# An antibody Fv against a LexA family regulator

The binder covers a patch of strands, loops and a short helix on a LexA family transcriptional regulator from Chitinophagaceae. All structures and effects described here come from computation, not from experiment.

Target sequence: MDARDYFSPAGNEDRALPASLEAVDESTMGIDLNEQLIRNKAATFFMRVNSDAMSGAGIQEGDVVIVDRSLPPSSGKVVIASVNGELLIRRLEKQGTHGARLVPASKLAPIALDHFSEKMIWGVVTYVIHHV

Starting antibody: VH: DVQLQESGPSLVKPSQTLSLTCSVTGDSRLYVFRSWIRKFPGNRLEYMGYVLGEGLPFYNPSLKSRISITRDTSKNQYYLDLNSVTTEDTATYYCANDDDLYWGQGTLVTVSA VL: DIVLTQSPATLSVTPGNSVSLSCRASQSVDDLLHWYQQKSHESPRLLIKFANELDSGIPSRFSGSGSGTDFTLSINSVETEDFGMYFCQQSLRTIDTFGGGTKLEIK

Here is the predicted structure of the unmutated complex.
């Protein structure tokens, strides 16, 4: 149905090589990134990244992240968190009902979250806009 | 020595906008949850919302588009605006710090004709 | 929309006796349950945070216990300055909710 492979004609030595690139659905992607990337416009925010804490996850200082405040923060998500008077970008890692920590993608140490509250997680990062 | 102090009018007419100021001393942290909570006659408490940082807000859906919470970091103040008030908005309004669970003294606002 | 139900609504006690106040949550709030005292015309005073942690400057006659849905504030040997309203607050969800309060009054 949605076959990504293609077929060589019979009697042809030509075979398709895997491409390093392939087109995304151009009719949708080429029209409006807001439509493609923003699920809930009223709950979506754009934020500049001012830290290298998540550089190992491809989120660099100077990047813009798309943050969705309507998404529940679940384990494994990259989140914007407010902790000890600081706004941080980290991966949320939940451990049971009371355990959570904010995990960097760098040499920084994880931050244990005592008394984890939904409020500590301001929003869930869904996309990174990186200028090359 | 952190102090939160509410200020603003004690009487507001129906359909007007209720506007309050919270002045903060002893705490200049930018990313602290600066909230408003109100207590109705009969002791029911309602969390109204917060502002975080320079303007990252959250509003209780019960207040819909009537509420705005904003901040002026240069004055270390944050504000509540509640539009189109009715007599049901009569309450004691508190500013609060959700991080430390600290409350201001409260200010009674009466909405009447 | 976690509902906190406090009981009893009013508790009469002779100074020197001990009391316990109940706060029950409609669903688990883990340990994100806090207790306040509020006297007439005063701001709420934090007593217990995170179910059982005594706030700085609060007398040791106050204590908190419980987790999940059932929480208790205990006052050993009630003193005359302890009379007033007591309420609980949950902060697990983004929208905080509060109990209806227990009035502690002299018997």
């Amino acid at each position: 149905m949605d076959a990504r492979d293609y077929f060589s004609p019979a009697g042809n030595e030509d075979r398709a090589l895997p491409a390093s690139l392939e087109a995304v659905d151009e009719s949708t992607m080429g029209i409006d990134l807001n439509e493609q990337l923003i699920r809930n416009k009223a709950a979506t925010f754009f934020m500049r990244v001012n830290s290298d804490a998540m550089s190992g996850a491809g989120i660099q200082e100077g990047d813009v992240v798309i943050v969705d405040r309507s998404l529940p923060p679940s384990s494994g998500k990259v989140v914007i968190a407010s902790v000890n008077g600081e706004l941080l970008i980290r991966r949320l890692e939940k451990q049971g009902t009371h355990g959570a920590r904010l995990v960097p993608a760098s040499k920084l140490a994880p931050i244990a979250l005592d008394h984890f509250s939904e409020k500590m997680i301001w929003g869930v990062v869904t996309y990174v806009i990186h200028h090359v | 020595d952190v102090q939160l102090q509410e200020s603003g009018p004690s009487l507001v007419k129906p359909s007007q906008t209720l506007s309050l100021t919270c002045s903060v001393t002893g705490d200049s942290r930018l990313y602290v949850f600066r909230s408003w909570i109100r207590k109705f006659p009969g002791n029911r408490l309602e969390y109204m919302g917060y502002v975080l940082g320079e303007g990252l807000p959250f509003y209780n859906p019960s207040l819909k588009s009537r509420i705005s919470i904003t901040r002026d970091t240069s004055k270390n103040q944050y504000y509540l605006d509640l539009n189109s008030v009715t007599t049901e908005d009569t309450a004691t309004y508190y500013c609060a710090n959700d991080d430390d669970l600290y409350w201001g003294q409260g200010t009674l606002v009466t909405v009447s004709a | 929309d976690i509902v906190l139900t406090q009981s009893p609504a009013t508790l009469s006690v002779t100074p020197g006796n001990s009391v316990s106040l109940s706060c029950r949550a409609s669903q688990s709030v883990d340990d994100l349950l806090h207790w306040y005292q509020q006297k007439s015309h005063e701001s709420p005073r934090l007593l217990i945070k995170f179910a059982n942690e005594l706030d700085s400057g609060i007398p040791s006659r106050f204590s908190g216990s419980g987790s999940g849905t059932d929480f208790t504030l205990s006052i050993n040997s009630v003193e005359t300055e302890d009379f007033g309203m007591y309420f609980c607050q949950q902060s697990l969800r983004t929208i905080d909710t509060f109990g209806g309060g227990t009035k502690l009054e002299i018997k």

Numbering runs sequentially along each chain. Antibody residues are marked heavy or light, and unmarked residues belong to the target. Each mutant is made from and compared with the parent sequence, the best design up to that point.

## The binding loops and their target surface

Is the combination of heavy tyrosine 50 to phenylalanine, light phenylalanine 50 to glutamate and light leucine 92 to valine positive, negative or null for affinity?

Result: Negative, by prediction. In CDR-H2, heavy Tyr50 hydrogen-bonds to Arg69 and rests against Trp122, whereas phenylalanine, lacking the hydroxyl, holds neither. Light Glu50 gains a hydrogen bond to His115, but light Glu53 loses its own. Light Val92 keeps the backbone bonds to Ser117 and Glu118. The missing hydroxyl is a plausible cause, though it is not tested alone.

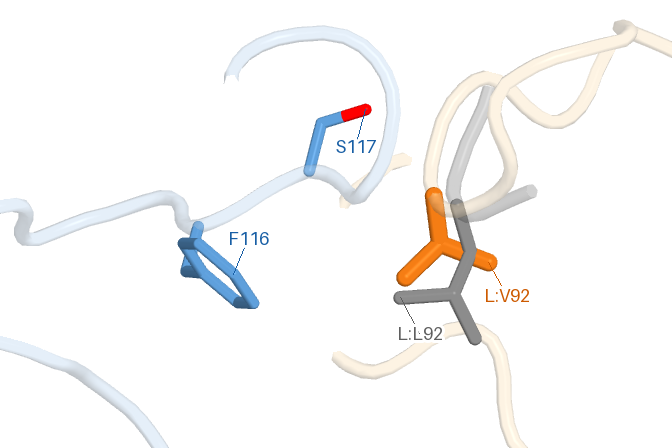
Light leucine 92 to valine beside Phe116 and Ser117, with the old side chain gray, the new one orange and target residues blue. In every panel, a dashed line is a polar contact in that particular model; the discussion ignores those that don't recur across predictions.

What is the verdict on light aspartate 30 to proline, light leucine 32 to tyrosine and light phenylalanine 50 to isoleucine?

Result: Predicted to be strongly detrimental. In the parent sequence, light Leu32 of CDR-L1 lies against His115, Phe116 and Ser117, light Phe50 of CDR-L2 touches His115, and light Asp30 has no stable partner. The mutant cannot be placed reliably on the target, so its contacts offer no explanation.

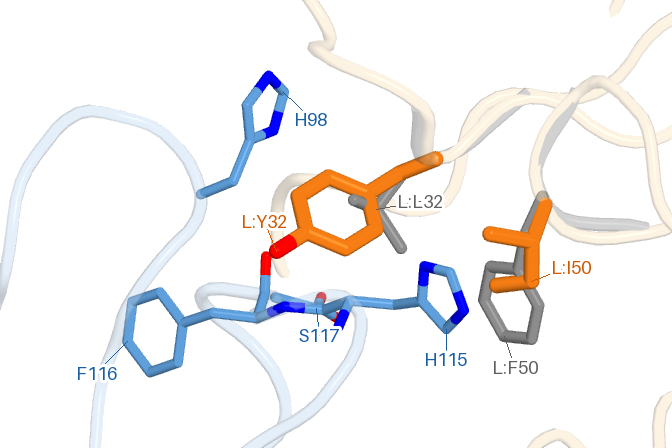
Light leucine 32 to tyrosine and light phenylalanine 50 to isoleucine, overlaid on the parent's pose near His98, His115, Phe116 and Ser117.

True or false: heavy valine 32 to tyrosine would boost affinity for the target.

Result: False; predicted affinity goes down. This CDR-H1 valine only grazes Gly85, while tyrosine presses against both Asn84 and Gly85. The added contact does not explain the decline, but a bulky ring may fit poorly beside this target loop.

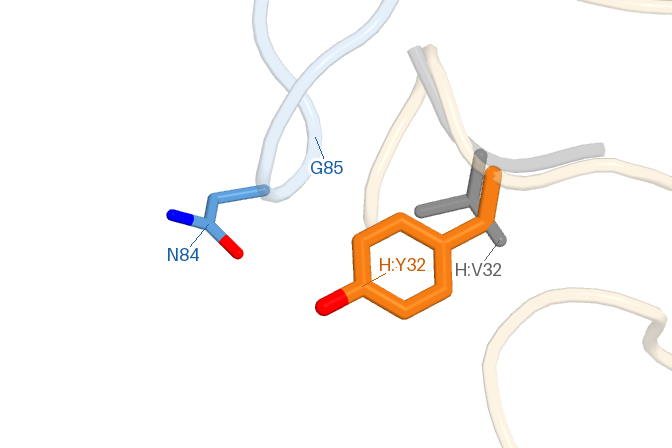
Heavy valine 32 to tyrosine beside Asn84 and Gly85.

## Around Arg69, Gly85 and the short helix

How do heavy valine 32 to serine, heavy phenylalanine 58 to aspartate and light serine 91 to aspartate affect complex formation?

Result: Complex formation is predicted to be favoured, and this mutant becomes the parent sequence. In CDR-H2, heavy Phe58 hardly reaches Arg69, but aspartate forms a salt bridge with it. Heavy Ser32 still skims Gly85, and light Asp91 keeps the backbone bond to Ser117. Heavy Tyr47 gains a hydrogen bond to Lys119, while heavy Pro57 loses one to Arg69. The new charge pair is the likeliest benefit, although the mutations act together.

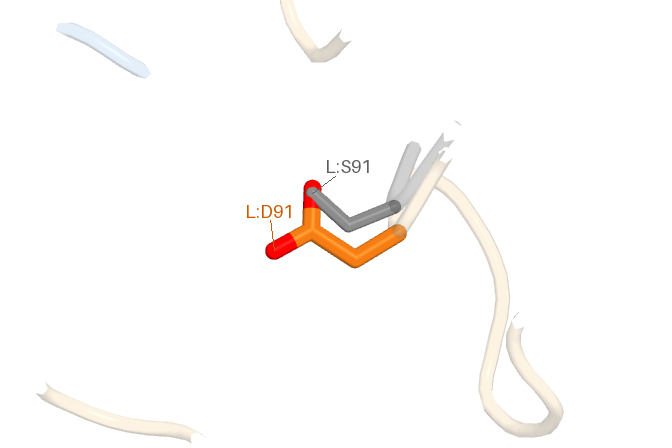
Light serine 91 to aspartate, with no target residue near enough to be drawn.

Rate heavy serine 32 to glutamine, heavy aspartate 99 to glutamate and light aspartate 96 to tyrosine as positive, negative or null for affinity.

Result: Strongly negative, most likely, according to the model. Light Asp96 in CDR-L3 forms a salt bridge with Lys119, in the short helix. Tyrosine can lie against the lysine but cannot balance its charge, which may explain the drop. Both heavy positions make only glancing contacts before and after.

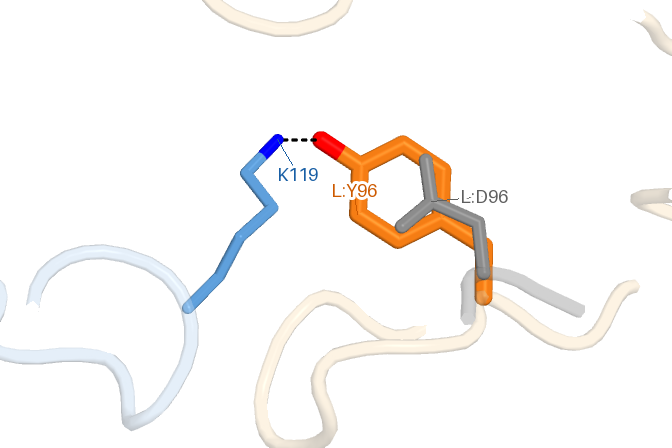
Light aspartate 96 to tyrosine beside Lys119.

What is the verdict on heavy serine 32 to tyrosine with light leucine 92 to serine?

Result: Highly detrimental, as modelled. Heavy Tyr32 again presses on Asn84 and Gly85. Light Ser92 retains the backbone bond to Glu118 but drops the one to Ser117. Heavy Tyr31 also loses its backbone bond to Gly85, and heavy Tyr47 its bond to Lys119, suggesting a disturbance that spreads across the interface.

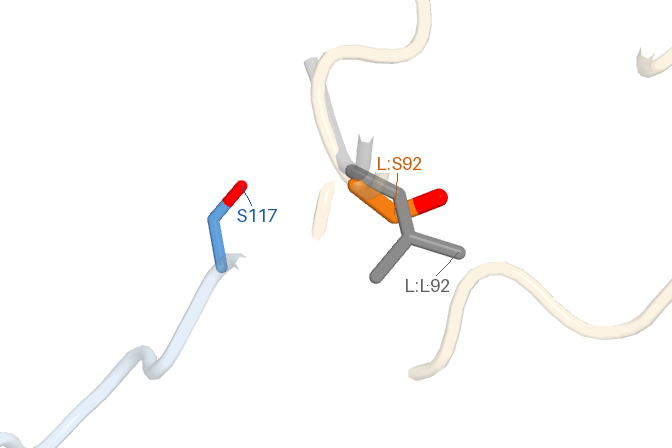
Light leucine 92 to serine beside Ser117.

## The first loop of each chain and its neighbours

True or false: light aspartate 30 to threonine would raise affinity.

Result: True, computed affinity goes up, and the mutation joins the parent sequence. Light Asp30 by now rests against His98, whereas threonine just brushes Thr97 and His98. These contacts do not account for the gain. Removing a negative charge next to light Asp31 may help.

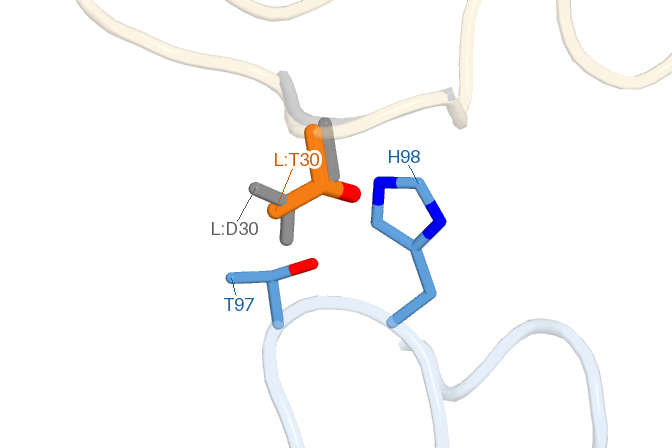
Light aspartate 30 to threonine beside Thr97 and His98.

Predict the effect of heavy phenylalanine 33 to serine and heavy proline 57 to valine on complex formation.

Result: Complex formation is predicted to be disfavoured. The ring of heavy Phe33 spans Ser82 and Lys119, and serine makes no lasting contact with either. Heavy Leu52 also comes away from Ser82. Heavy position 57 stays marginal, grazing Arg69 and now Trp122, so the space left by the ring seems the more probable cost.

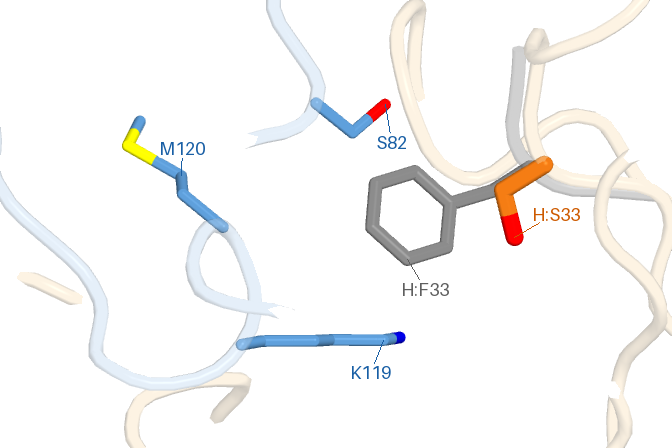
Heavy phenylalanine 33 to serine near Ser82, Lys119 and Met120.

Are heavy tyrosine 31 to glutamine and light leucine 32 to phenylalanine together positive, negative or null for affinity?

Result: Markedly negative, by prediction. Heavy Tyr31 covers Gly85, Glu86 and Leu87, while its backbone bonds to Ser82 and Gly85. Glutamine gains a hydrogen bond to the Leu87 backbone but gives up the Ser82 bond and the packing against Gly85. Light Phe32 adds Phe116 to the leucine's contacts with His115 and Ser117, and heavy Tyr47 loses its bond to Lys119. The new contacts apparently do not offset the losses.

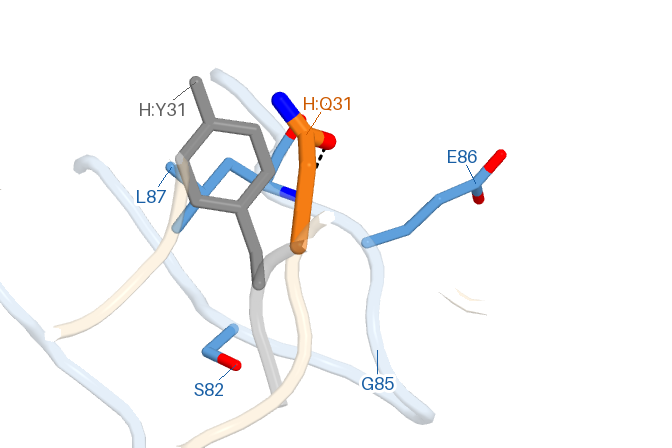
Heavy tyrosine 31 to glutamine near Ser82, Gly85, Glu86 and Leu87.

What is the verdict on heavy leucine 30 to alanine, light aspartate 31 to leucine and light aspartate 96 to tyrosine?

Result: Expected to be severely detrimental. Light Leu31 still touches His98 but cannot make the aspartate's hydrogen bond to His115. Light Tyr96 again forfeits the salt bridge to Lys119. Heavy position 30 only skims Gly85 either way, which points to the lost carboxylates.

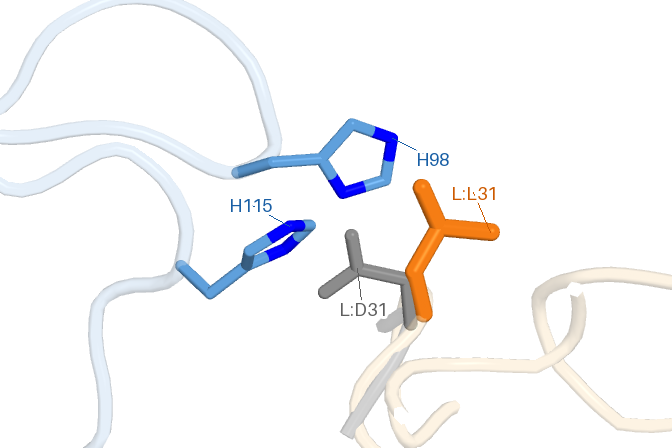
Light aspartate 31 to leucine beside His98 and His115.

True or false: heavy tyrosine 31 to valine with light leucine 32 to serine would improve affinity.

Result: False; modelled affinity falls sharply. Heavy Val31 still lies against Gly85, Glu86 and Leu87, but the backbone bonds to Ser82 and Gly85 disappear. Light Ser32 leaves His115 and only grazes Phe116 and Ser117. Both smaller side chains probably support their loops less well.

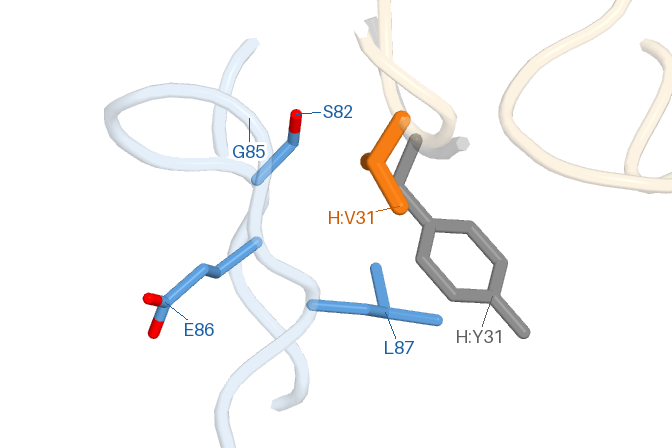
Heavy tyrosine 31 to valine near Ser82, Gly85, Glu86 and Leu87.

What happens to complex formation with heavy tyrosine 31 to phenylalanine, light leucine 32 to alanine and light aspartate 96 to glutamate?

Result: It is predicted to be disfavoured. Heavy Phe31 preserves all the tyrosine's contacts, suggesting that the ring matters more than the hydroxyl. Light Glu96 keeps the salt bridge to Lys119. Light Ala32, however, loses the leucine's hold on His115 and Ser117, making it the main suspect.

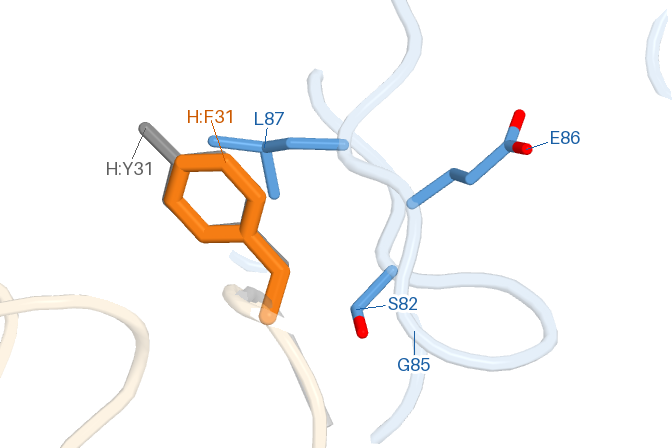
Heavy tyrosine 31 to phenylalanine near Ser82, Gly85, Glu86 and Leu87.

## CDR-H2 and the neighbouring light loops

Rate heavy leucine 56 to methionine with light leucine 92 to tyrosine as positive, negative or null for affinity.

Result: Positive, by prediction, and both mutations enter the parent sequence. Heavy Leu56 touches only Trp122, while the longer, flexible methionine also reaches Met47 and Leu87 on the hydrophobic strand surface. Light Tyr92 keeps the existing backbone bonds and adds one to Lys119. It also lies against Glu118 and makes a further hydrogen bond to it. Either mutation or both could supply the gain.

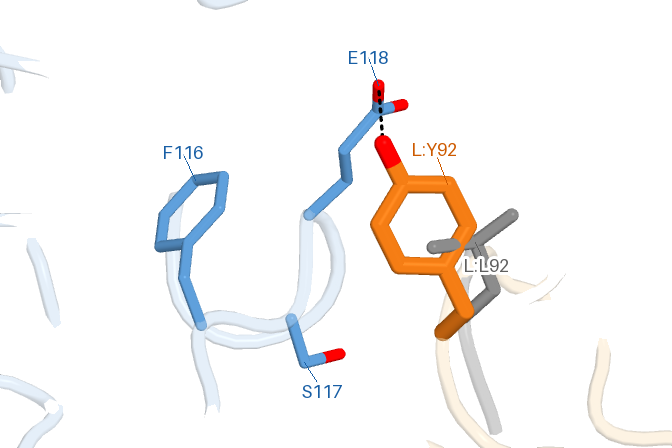
Light leucine 92 to tyrosine near Phe116, Ser117 and Glu118.

What is the verdict on heavy aspartate 58 to isoleucine with light phenylalanine 50 to leucine?

Result: Strongly detrimental in the model. Heavy Ile58 touches Arg69 but cannot form the salt bridge, and heavy Tyr50 loses its hydrogen bond to the same arginine. Light Leu50 still meets His115, though light Glu53 no longer bonds to it. Weaker polar pairing at both sites probably contributes.

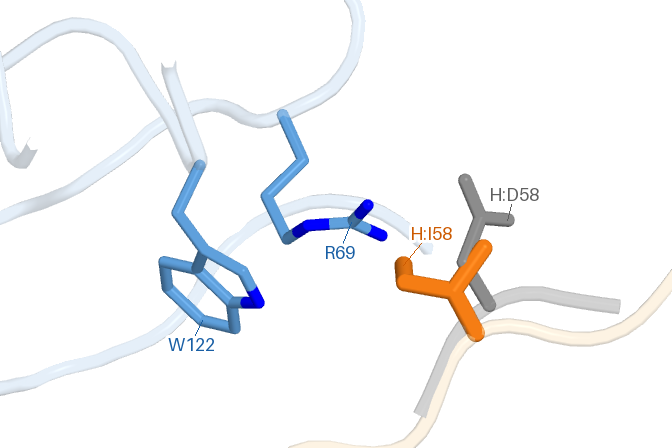
Heavy aspartate 58 to isoleucine near Arg69 and Trp122.

## The whole interface

The best design carries heavy Ser32, Met56 and Asp58 with light Thr30, Asp91 and Tyr92. It is predicted to bind far better than the starting antibody, with a confidently modelled interface.

Final antibody: VH: DVQLQESGPSLVKPSQTLSLTCSVTGDSRLYSFRSWIRKFPGNRLEYMGYVLGEGMPDYNPSLKSRISITRDTSKNQYYLDLNSVTTEDTATYYCANDDDLYWGQGTLVTVSA VL: DIVLTQSPATLSVTPGNSVSLSCRASQSVTDLLHWYQQKSHESPRLLIKFANELDSGIPSRFSGSGSGTDFTLSINSVETEDFGMYFCQQDYRTIDTFGGGTKLEIK

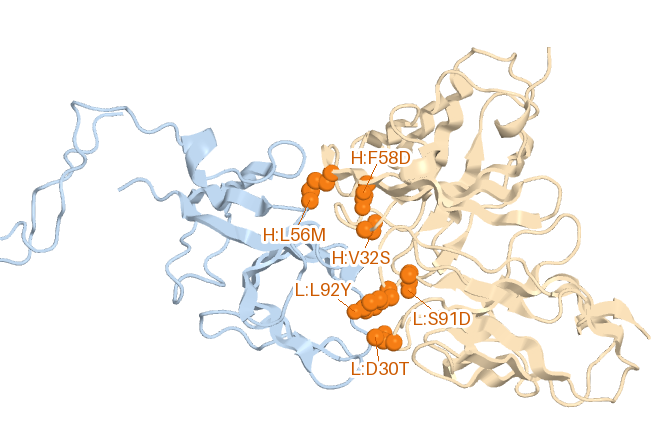
The final complex, with the target pale blue, the binder pale orange and side chains that differ from the start as orange spheres.

The predictions favor acidic partners for the target's positive charges: heavy Asp58 for Arg69, and heavy Asp98 and light Asp96 for Lys119. Heavy Tyr50 and Tyr47 add hydrogen bonds to Arg69 and Lys119, respectively.

On the strands, they favor aromatic rings at heavy 31 and 33 and hydrophobic side chains at heavy 52 and 56, with methionine reaching across Met47, Leu87 and Trp122. From His115 to Glu118, the preferred arrangement has light Leu32 and Phe50 for packing, light Asp31 and Glu53 for hydrogen bonds, and light Tyr92 against the helix. Near His98, threonine is preferred to aspartate at light 30.

Most of these preferences are inferred from combined mutations. With that caution, the predictions argue against bulk at heavy 32, small side chains at heavy 33 or light 32, and uncharged replacements for the aspartates facing Arg69, His115 and Lys119.